# Side-chain recognition between a minibinder and an archaeal cofactor biosynthesis domain

The target was a dinitrogenase iron-molybdenum cofactor biosynthesis domain-containing protein from Methanosarcinaceae, possibly a single domain of it.

Target sequence: MSKMKICVTTKDNGPEAKTDPHFGRCAYFMFLDTDTIQHEFVKNPYAAESQGAGVQAAQYIADQGADMLICGNPGPNAVSVMETAGIRIVKYPEMKATEAVQKFLETNDI

Starting binder, 70 residues: SGESEEEERERKRRVIEEAAEKIREILREEPGISGEELVKKARKFVSENIGSSPRNINLIIRVLVSFLLN

Predicted structure:
Amino acid sequence: MSKMKICVTTKDNGPEAKTDPHFGRCAYFMFLDTDTIQHEFVKNPYAAESQGAGVQAAQYIADQGADMLICGNPGPNAVSVMETAGIRIVKYPEMKATEAVQKFLETNDI
Amino acid sequence: SGESEEEERERKRRVIEEAAEKIREILREEPGISGEELVKKARKFVSENIGSSPRNINLIIRVLVSFLLN
Repeated sequence: MSKMKICVTTKDNGPEAKTDPHFGRCAYFMFLDTDTIQHEFVKNPYAAESQGAGVQAAQYIADQGADMLICGNPGPNAVSVMETAGIRIVKYPEMKATEAVQKFLETNDI
Repeated sequence: SGESEEEERERKRRVIEEAAEKIREILREEPGISGEELVKKARKFVSENIGSSPRNINLIIRVLVSFLLN
């Protein structure tokens, strides 16, 4: 694979951002894009939804073309959406995003 | 086999850490460097200085640069 888009669900958008243990109600999505060689943080528009936040977040991530997700604990309906879209899910809650990405690279074949 | 899974994982971890550290060093020296040029320099460092790297090292370097560049 010569390119990849990775989504990380995070608690904030700073250099010390940590992965958010709450998938659908995470504060931010951080998208890494190896084709453009950049990342960006997107505030989660579903964080305050009364219901269905996880499924909506999962659909959003799929619509953005993510290949991989590093996250907290998505519920079964959110997992189903992401698996149908072909997204590989990695669960690293409560970890610095830098450490989570490096651990993912060390332990997964990309 | 010449290497256990644990030994291979540890070697891969060290390669990734060394690549990340070199990327940060280059960013300190050349803060205006483009992402593609940073990838090129990091790949050169790895090929010249690290004798056994993962077969997907080029994509790994692009991930690291994508995260670290800004």

The site combined a hydrophobic patch with exposed backbone. Target M4, I6, M30, L32 and L105 supplied nonpolar surface, bordered by the strands and loop spanning target D33 to H39. The binder's third helix lay across this region. Its first helix met the end of a target helix and the tail beyond, near the acidic target residues E106 and D109.

All structures and binding outcomes here were computed, and none was measured. Each candidate was made from, and compared with, the best design so far, called the template. Residues belong to the binder unless marked as the target's.

## 1. R55A and L64K

Predicted affinity fell sharply with R55A and L64K. Loop residue R55 gave up its salt bridge to target D109, while position 64 in the third helix exchanged packing against target L105 for a hydrogen bond to target Q102. K12 also lost its hydrogen bonds to the target backbone. The new polar contact apparently could not repay these losses, though either mutation might have been responsible.

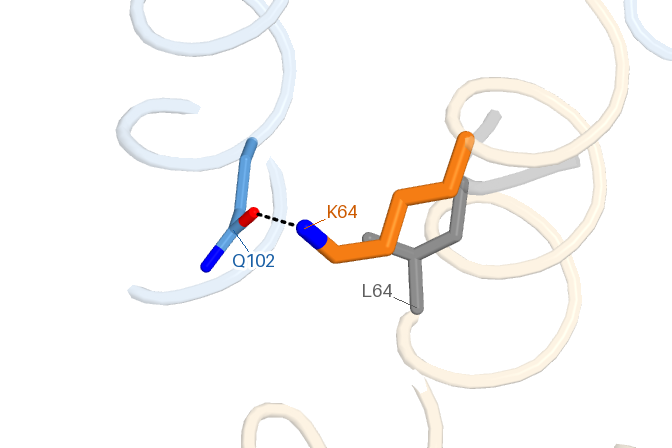
L64K near target Q102, with the old binder laid onto the new pose, the old side chain gray, the new one orange and the target residue blue. Each close-up shows one of several predicted models, with close polar atoms joined by dashes; the text counts only contacts that most of the models share.

## 2. L59F and S66A

Together, L59F and S66A raised predicted affinity. In the third helix, L59 had rested against target M4, T34 and I110. Phenylalanine kept those neighbors and reached target F104 and L105, suggesting that the ring filled the hydrophobic patch more completely. A66 lost the serine's hydrogen bond to the backbone of target D33, but retained its packing and its own backbone bond to target H39. Both mutations entered the template, their separate contributions unresolved.

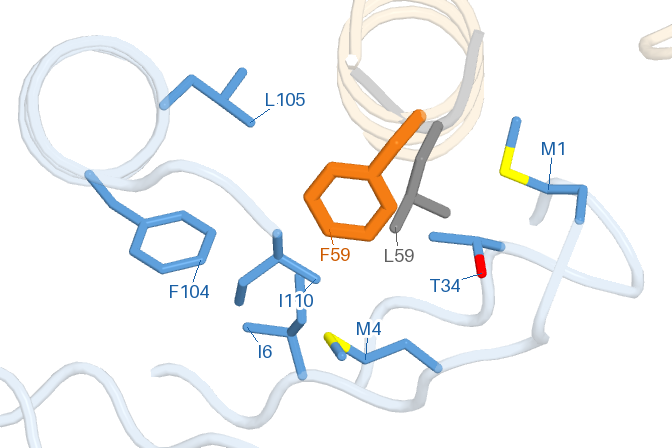
L59F among target M1, M4, I6, T34, F104, L105 and I110.

## 3. K12R, N56S and V65A

The combination of K12R, N56S and V65A left predicted affinity about level, and the template was retained. In the first helix, arginine preserved the lysine's hydrogen bonds to the backbone of target L105 and N108, but not its salt bridge to target D109. Loop residue 56 lost its bond to the backbone of target N108, and A65 only grazed target I37. These lost contacts seemed dispensable in this setting.

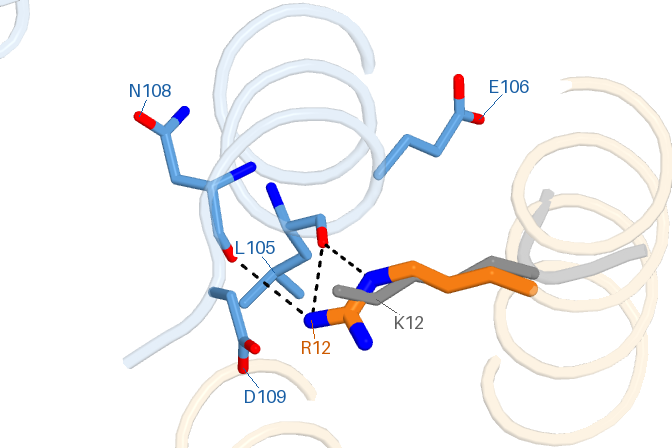
K12R beside target L105, E106, N108 and D109.

## 4. F59I and A66D

F59I with A66D brought a large fall in predicted affinity. The smaller, branched isoleucine still met target T34 and L105 but no longer reached target M4, F104 or I110. Aspartate added hydrogen bonding to target H39, while R62 lost its bond to the backbone of target T34. Poorer hydrophobic filling and the cost of a charge beside target I37 were both plausible causes.

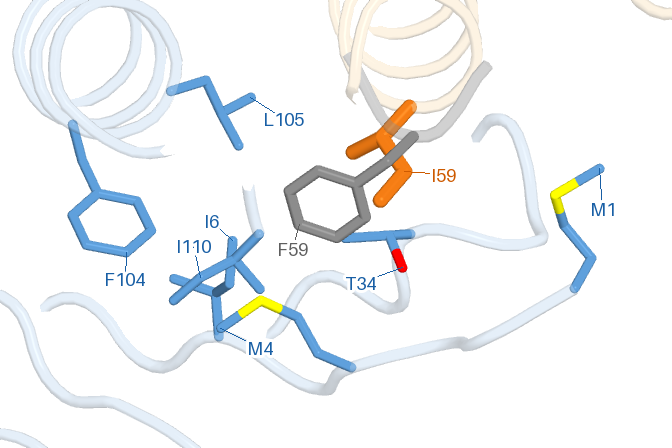
F59I among target M1, M4, I6, T34, F104, L105 and I110.

## 5. K12H, F59Y and V63Y

With K12H, F59Y and V63Y, predicted affinity fell steeply. The binder could not be placed reliably, so its new contacts were unknown. In the template, V63 sat against target I6 and L105, where tyrosine may have been too bulky. The added hydroxyl at 59 and the shorter reach of histidine at 12 could also have contributed.

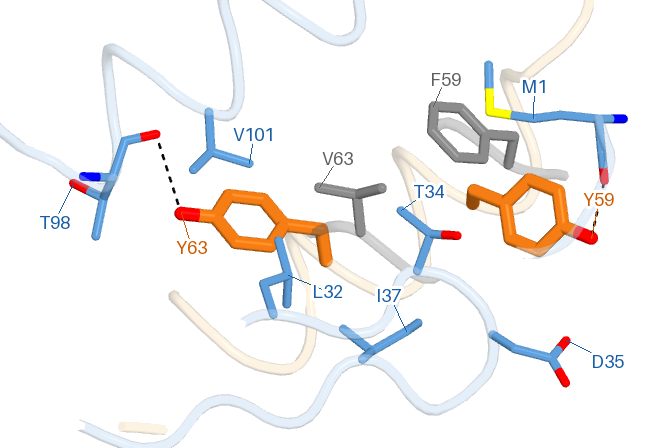
F59Y and V63Y with target M1, L32, T34, D35, I37, T98 and V101.

## 6. E8R, A20N and N70Q

Predicted affinity rose with E8R, A20N and N70Q, and this candidate became the template. The contacts explained little. In the first helix, R8 only brushed target D109, and residue 20 remained at the fringe of target Q102. Terminal Q70 had no persistent partner, although R9 gained packing against target E106. Replacing a negative charge with a positive one near the acidic target tail may have helped.

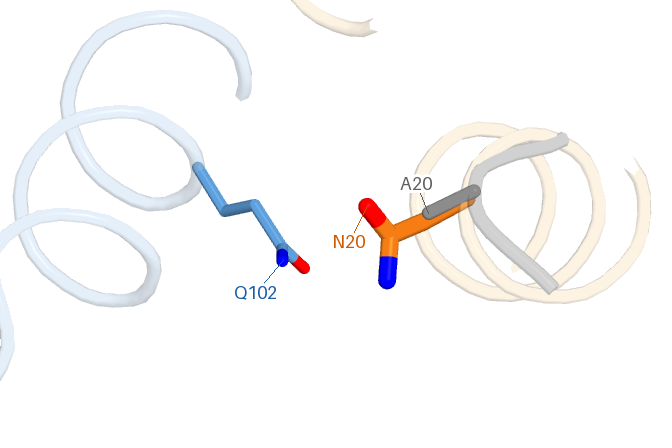
A20N near target Q102.

## 7. K12R and F67L

Pairing K12R with F67L lowered predicted affinity. Near the end of the third helix, F67 had spanned target M30, L32, A97, T98 and V101. Leucine lost touch with target M30 and A97, and the backbone bonds from residues 67 and 69 to target H39 disappeared. R12 bonded to the backbone of target E106 in place of target L105 and N108, and lacked the lysine's salt bridge. Both ends of the interface thus appeared to loosen.

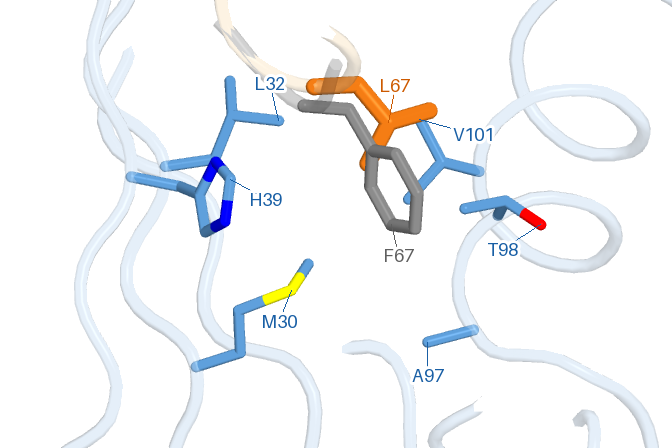
F67L among target M30, L32, H39, A97, T98 and V101.

## 8. V65A and F67L

V65A and F67L made no appreciable difference to predicted affinity and were not kept. A65 largely withdrew from target I37, and L67 again lacked the contact with target A97 and the backbone bond to target H39. This time, however, it reached target M30, and the bonds made by K12 and L69 survived. Leucine could therefore serve at 67, and the fall in candidate 7 may have depended on the combination.

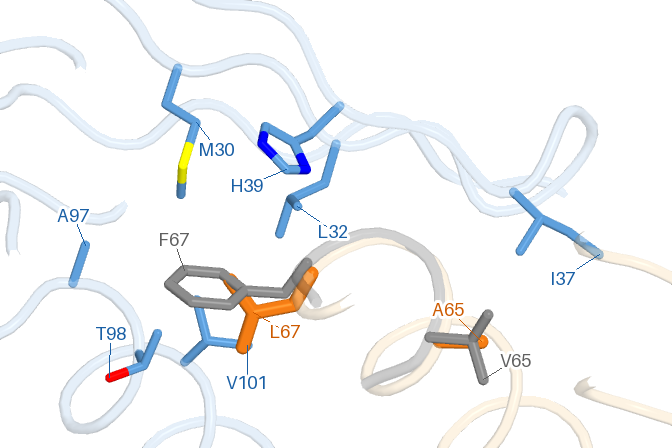
F67L and V65A with target M30, L32, I37, H39, A97, T98 and V101.

## 9. R9H, K12N and R13H

Predicted affinity fell when R9H, K12N and R13H were introduced into the first helix. H9 shifted from target E106 to target T107. N12 and H13 both hydrogen-bonded to target E106, but the salt bridges from K12 to target D109 and from R13 to target E106 were gone, as were the lysine's original backbone bonds. Shorter, largely neutral side chains seemed a poorer match for this acidic edge.

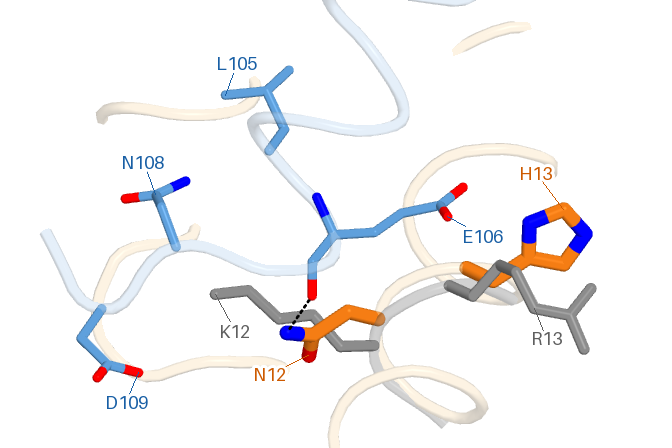
K12N and R13H beside target L105, E106, N108 and D109.

## 10. F59L and I60L

The candidate carrying F59L and I60L showed a sharp fall in predicted affinity. Returning to leucine at 59 removed contacts with target S2, F104 and L105 while adding one with target I110. Residue 60 lay against target L105 before and after, and L69 lost its backbone bond to target H39. The result supported a role for the phenyl ring, although altered branching at 60 could have shared the blame.

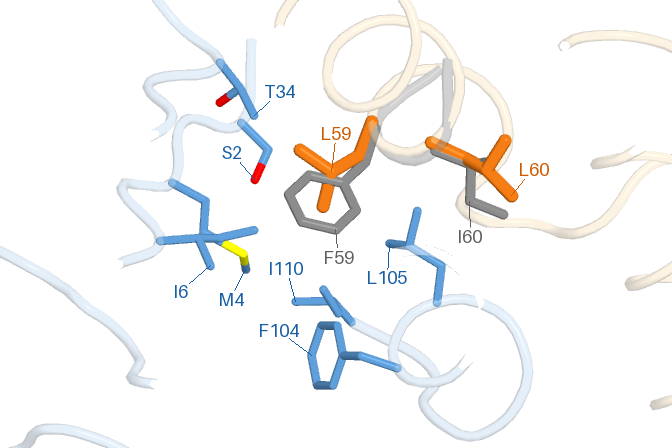
F59L and I60L among target S2, M4, I6, T34, F104, L105 and I110.

## 11. K12Y, R62S and V63L

K12Y, R62S and V63L sent predicted affinity far below the template's. No dependable binding geometry emerged. K12 and R62 had both hydrogen-bonded to target backbone, the latter at target T34 and D35, and their replacements may have been unable to do so. As in candidate 5, position 63 was enlarged while K12 was replaced, so crowding could not be separated from lost polar contacts.

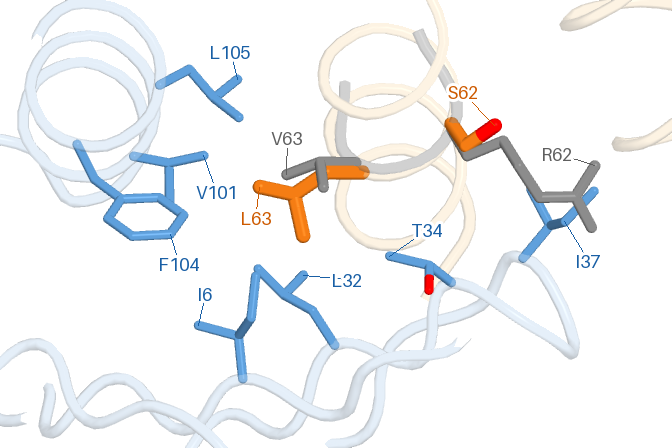
V63L and R62S, with the variant laid onto the template's pose, near target I6, L32, T34, I37, V101, F104 and L105.

## 12. R9Y and L64F

A large fall in predicted affinity followed R9Y and L64F. Locally, both gained contacts: Y9 hydrogen-bonded to target E106 and met target T107, while F64 touched target Q102 as well as L105. Elsewhere, R13 lost its salt bridge, N56 its bond to target N108, and F59 its contact with target F104. E17 also came near the like charge of target E106. The larger rings may have displaced the binder from a better fit.

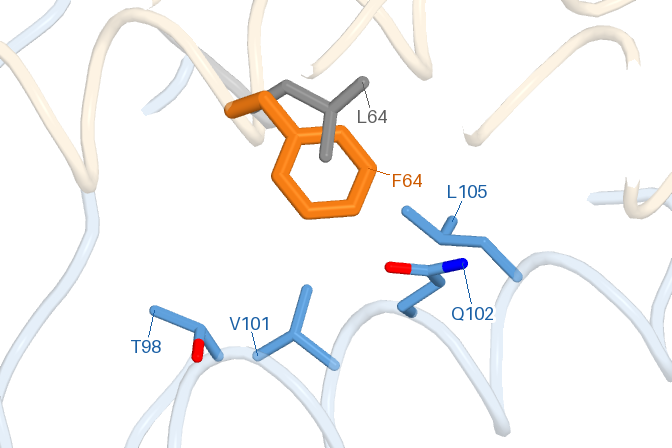
L64F beside target T98, V101, Q102 and L105.

## 13. N20L and E36D

Predicted affinity held steady with N20L and E36D, leaving the template in place. L20 settled against target Q102, whereas shortening residue 36 in the second helix drew it away from target I37. Either the effects offset each other or these peripheral contacts mattered little.

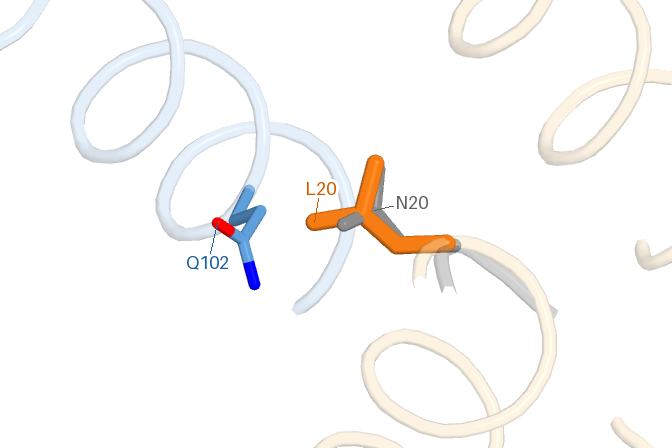
N20L near target Q102.

## 14. I16E, N20E and V65I

On introducing I16E, N20E and V65I, predicted affinity fell heavily. The complex was too uncertain to assign contacts. In the first helix, I16 had lain against target Q102, L105 and E106, so glutamate there would replace nonpolar packing with a charge close to another acid. E20 might have added repulsion, while I65 was the more conservative change.

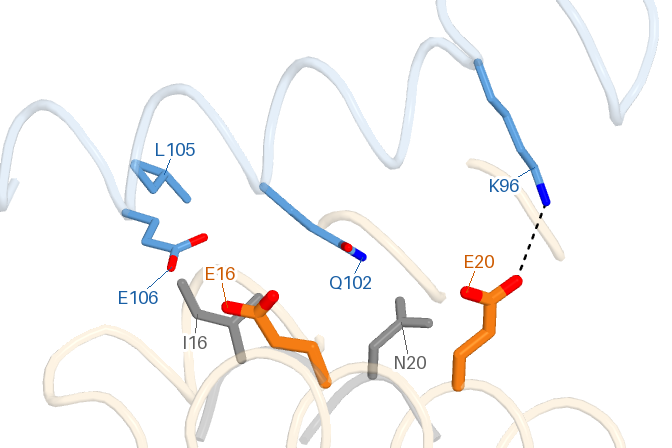
I16E and N20E with target K96, Q102, L105 and E106.

## 15. E36L and L69K

E36L and L69K left predicted affinity essentially unchanged, and neither was adopted. Leucine at 36 leaned on target I37 as glutamate had. In the terminal loop, K69 preserved the hydrogen bond to target H39, as suits an interaction made through the binder's backbone. Losing the R13 salt bridge and the R62 bond to target D35 carried no evident net cost.

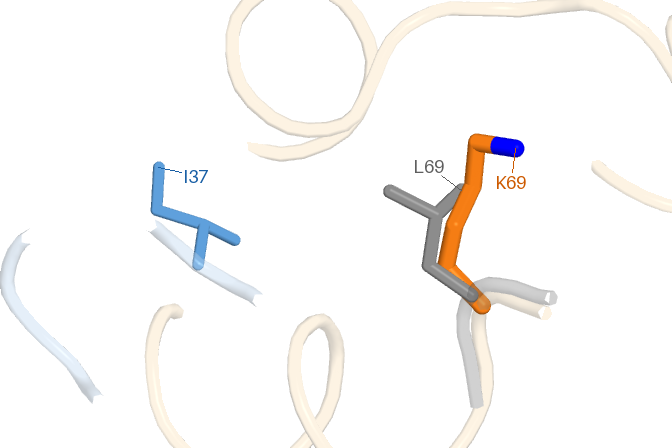
L69K with target I37.

## 16. E36D, I60K and A66L

Predicted affinity dropped steeply with E36D, I60K and A66L. No trustworthy pose was obtained. Since E36D had been tolerated in candidate 13, the third-helix mutations were the likelier causes. Lysine at 60 would bring a charge against target L105, and leucine at 66 might crowd target I37 and Q38 where the two backbones approached.

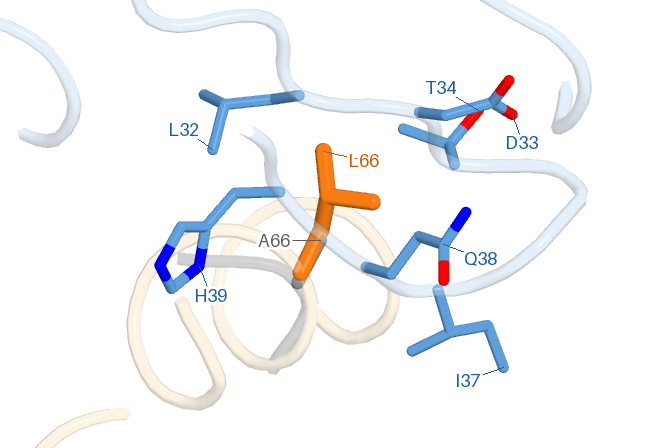
A66L, with the variant laid onto the template's pose, near target L32, D33, T34, I37, Q38 and H39.

## The resulting design and the preferences of the site

Candidate 6 was the best design overall. It carried E8R, A20N, L59F, S66A and N70Q, and its predicted affinity stood far above that of the starting binder, with a confidently modelled interface.

Final sequence: SGESEEERRERKRRVIEEANEKIREILREEPGISGEELVKKARKFVSENIGSSPRNINFIIRVLVAFLLQ

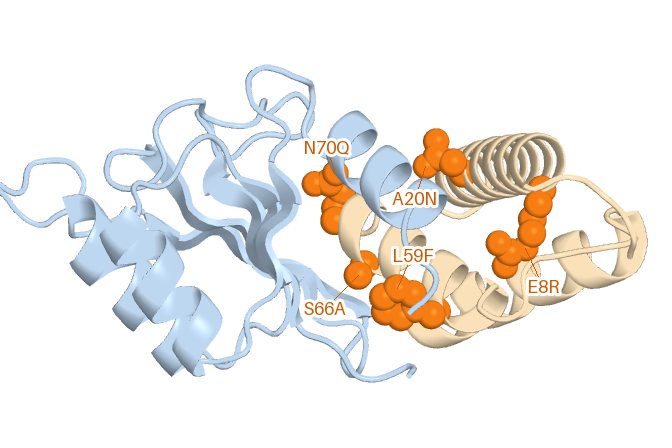
The whole final complex, with the target pale blue, the binder pale orange and side chains that differ from the start as orange spheres.

The predictions favored a closely fitted nonpolar face on the third helix: phenylalanine at 59 reaching target F104, I60, V63 and L64 around target L105, and a small residue at 66 beside the target strand. Phenylalanine suited 67, with leucine tolerated in one setting. Around this core they favored nonpolar I16, long positive side chains at 9, 12 and 13 facing target E106 and D109, and R62 within reach of the target backbone. Positions 20, 36, 56, 65 and 69 accepted some variation.

Because mutations were always combined, individual preferences remained inferences. The predictions argued against charge at 16, 60, 64 or 66, extra bulk at 63, 64 or 66, and a smaller side chain at 59. New local contacts brought no predicted benefit when the established hydrophobic fit was disturbed.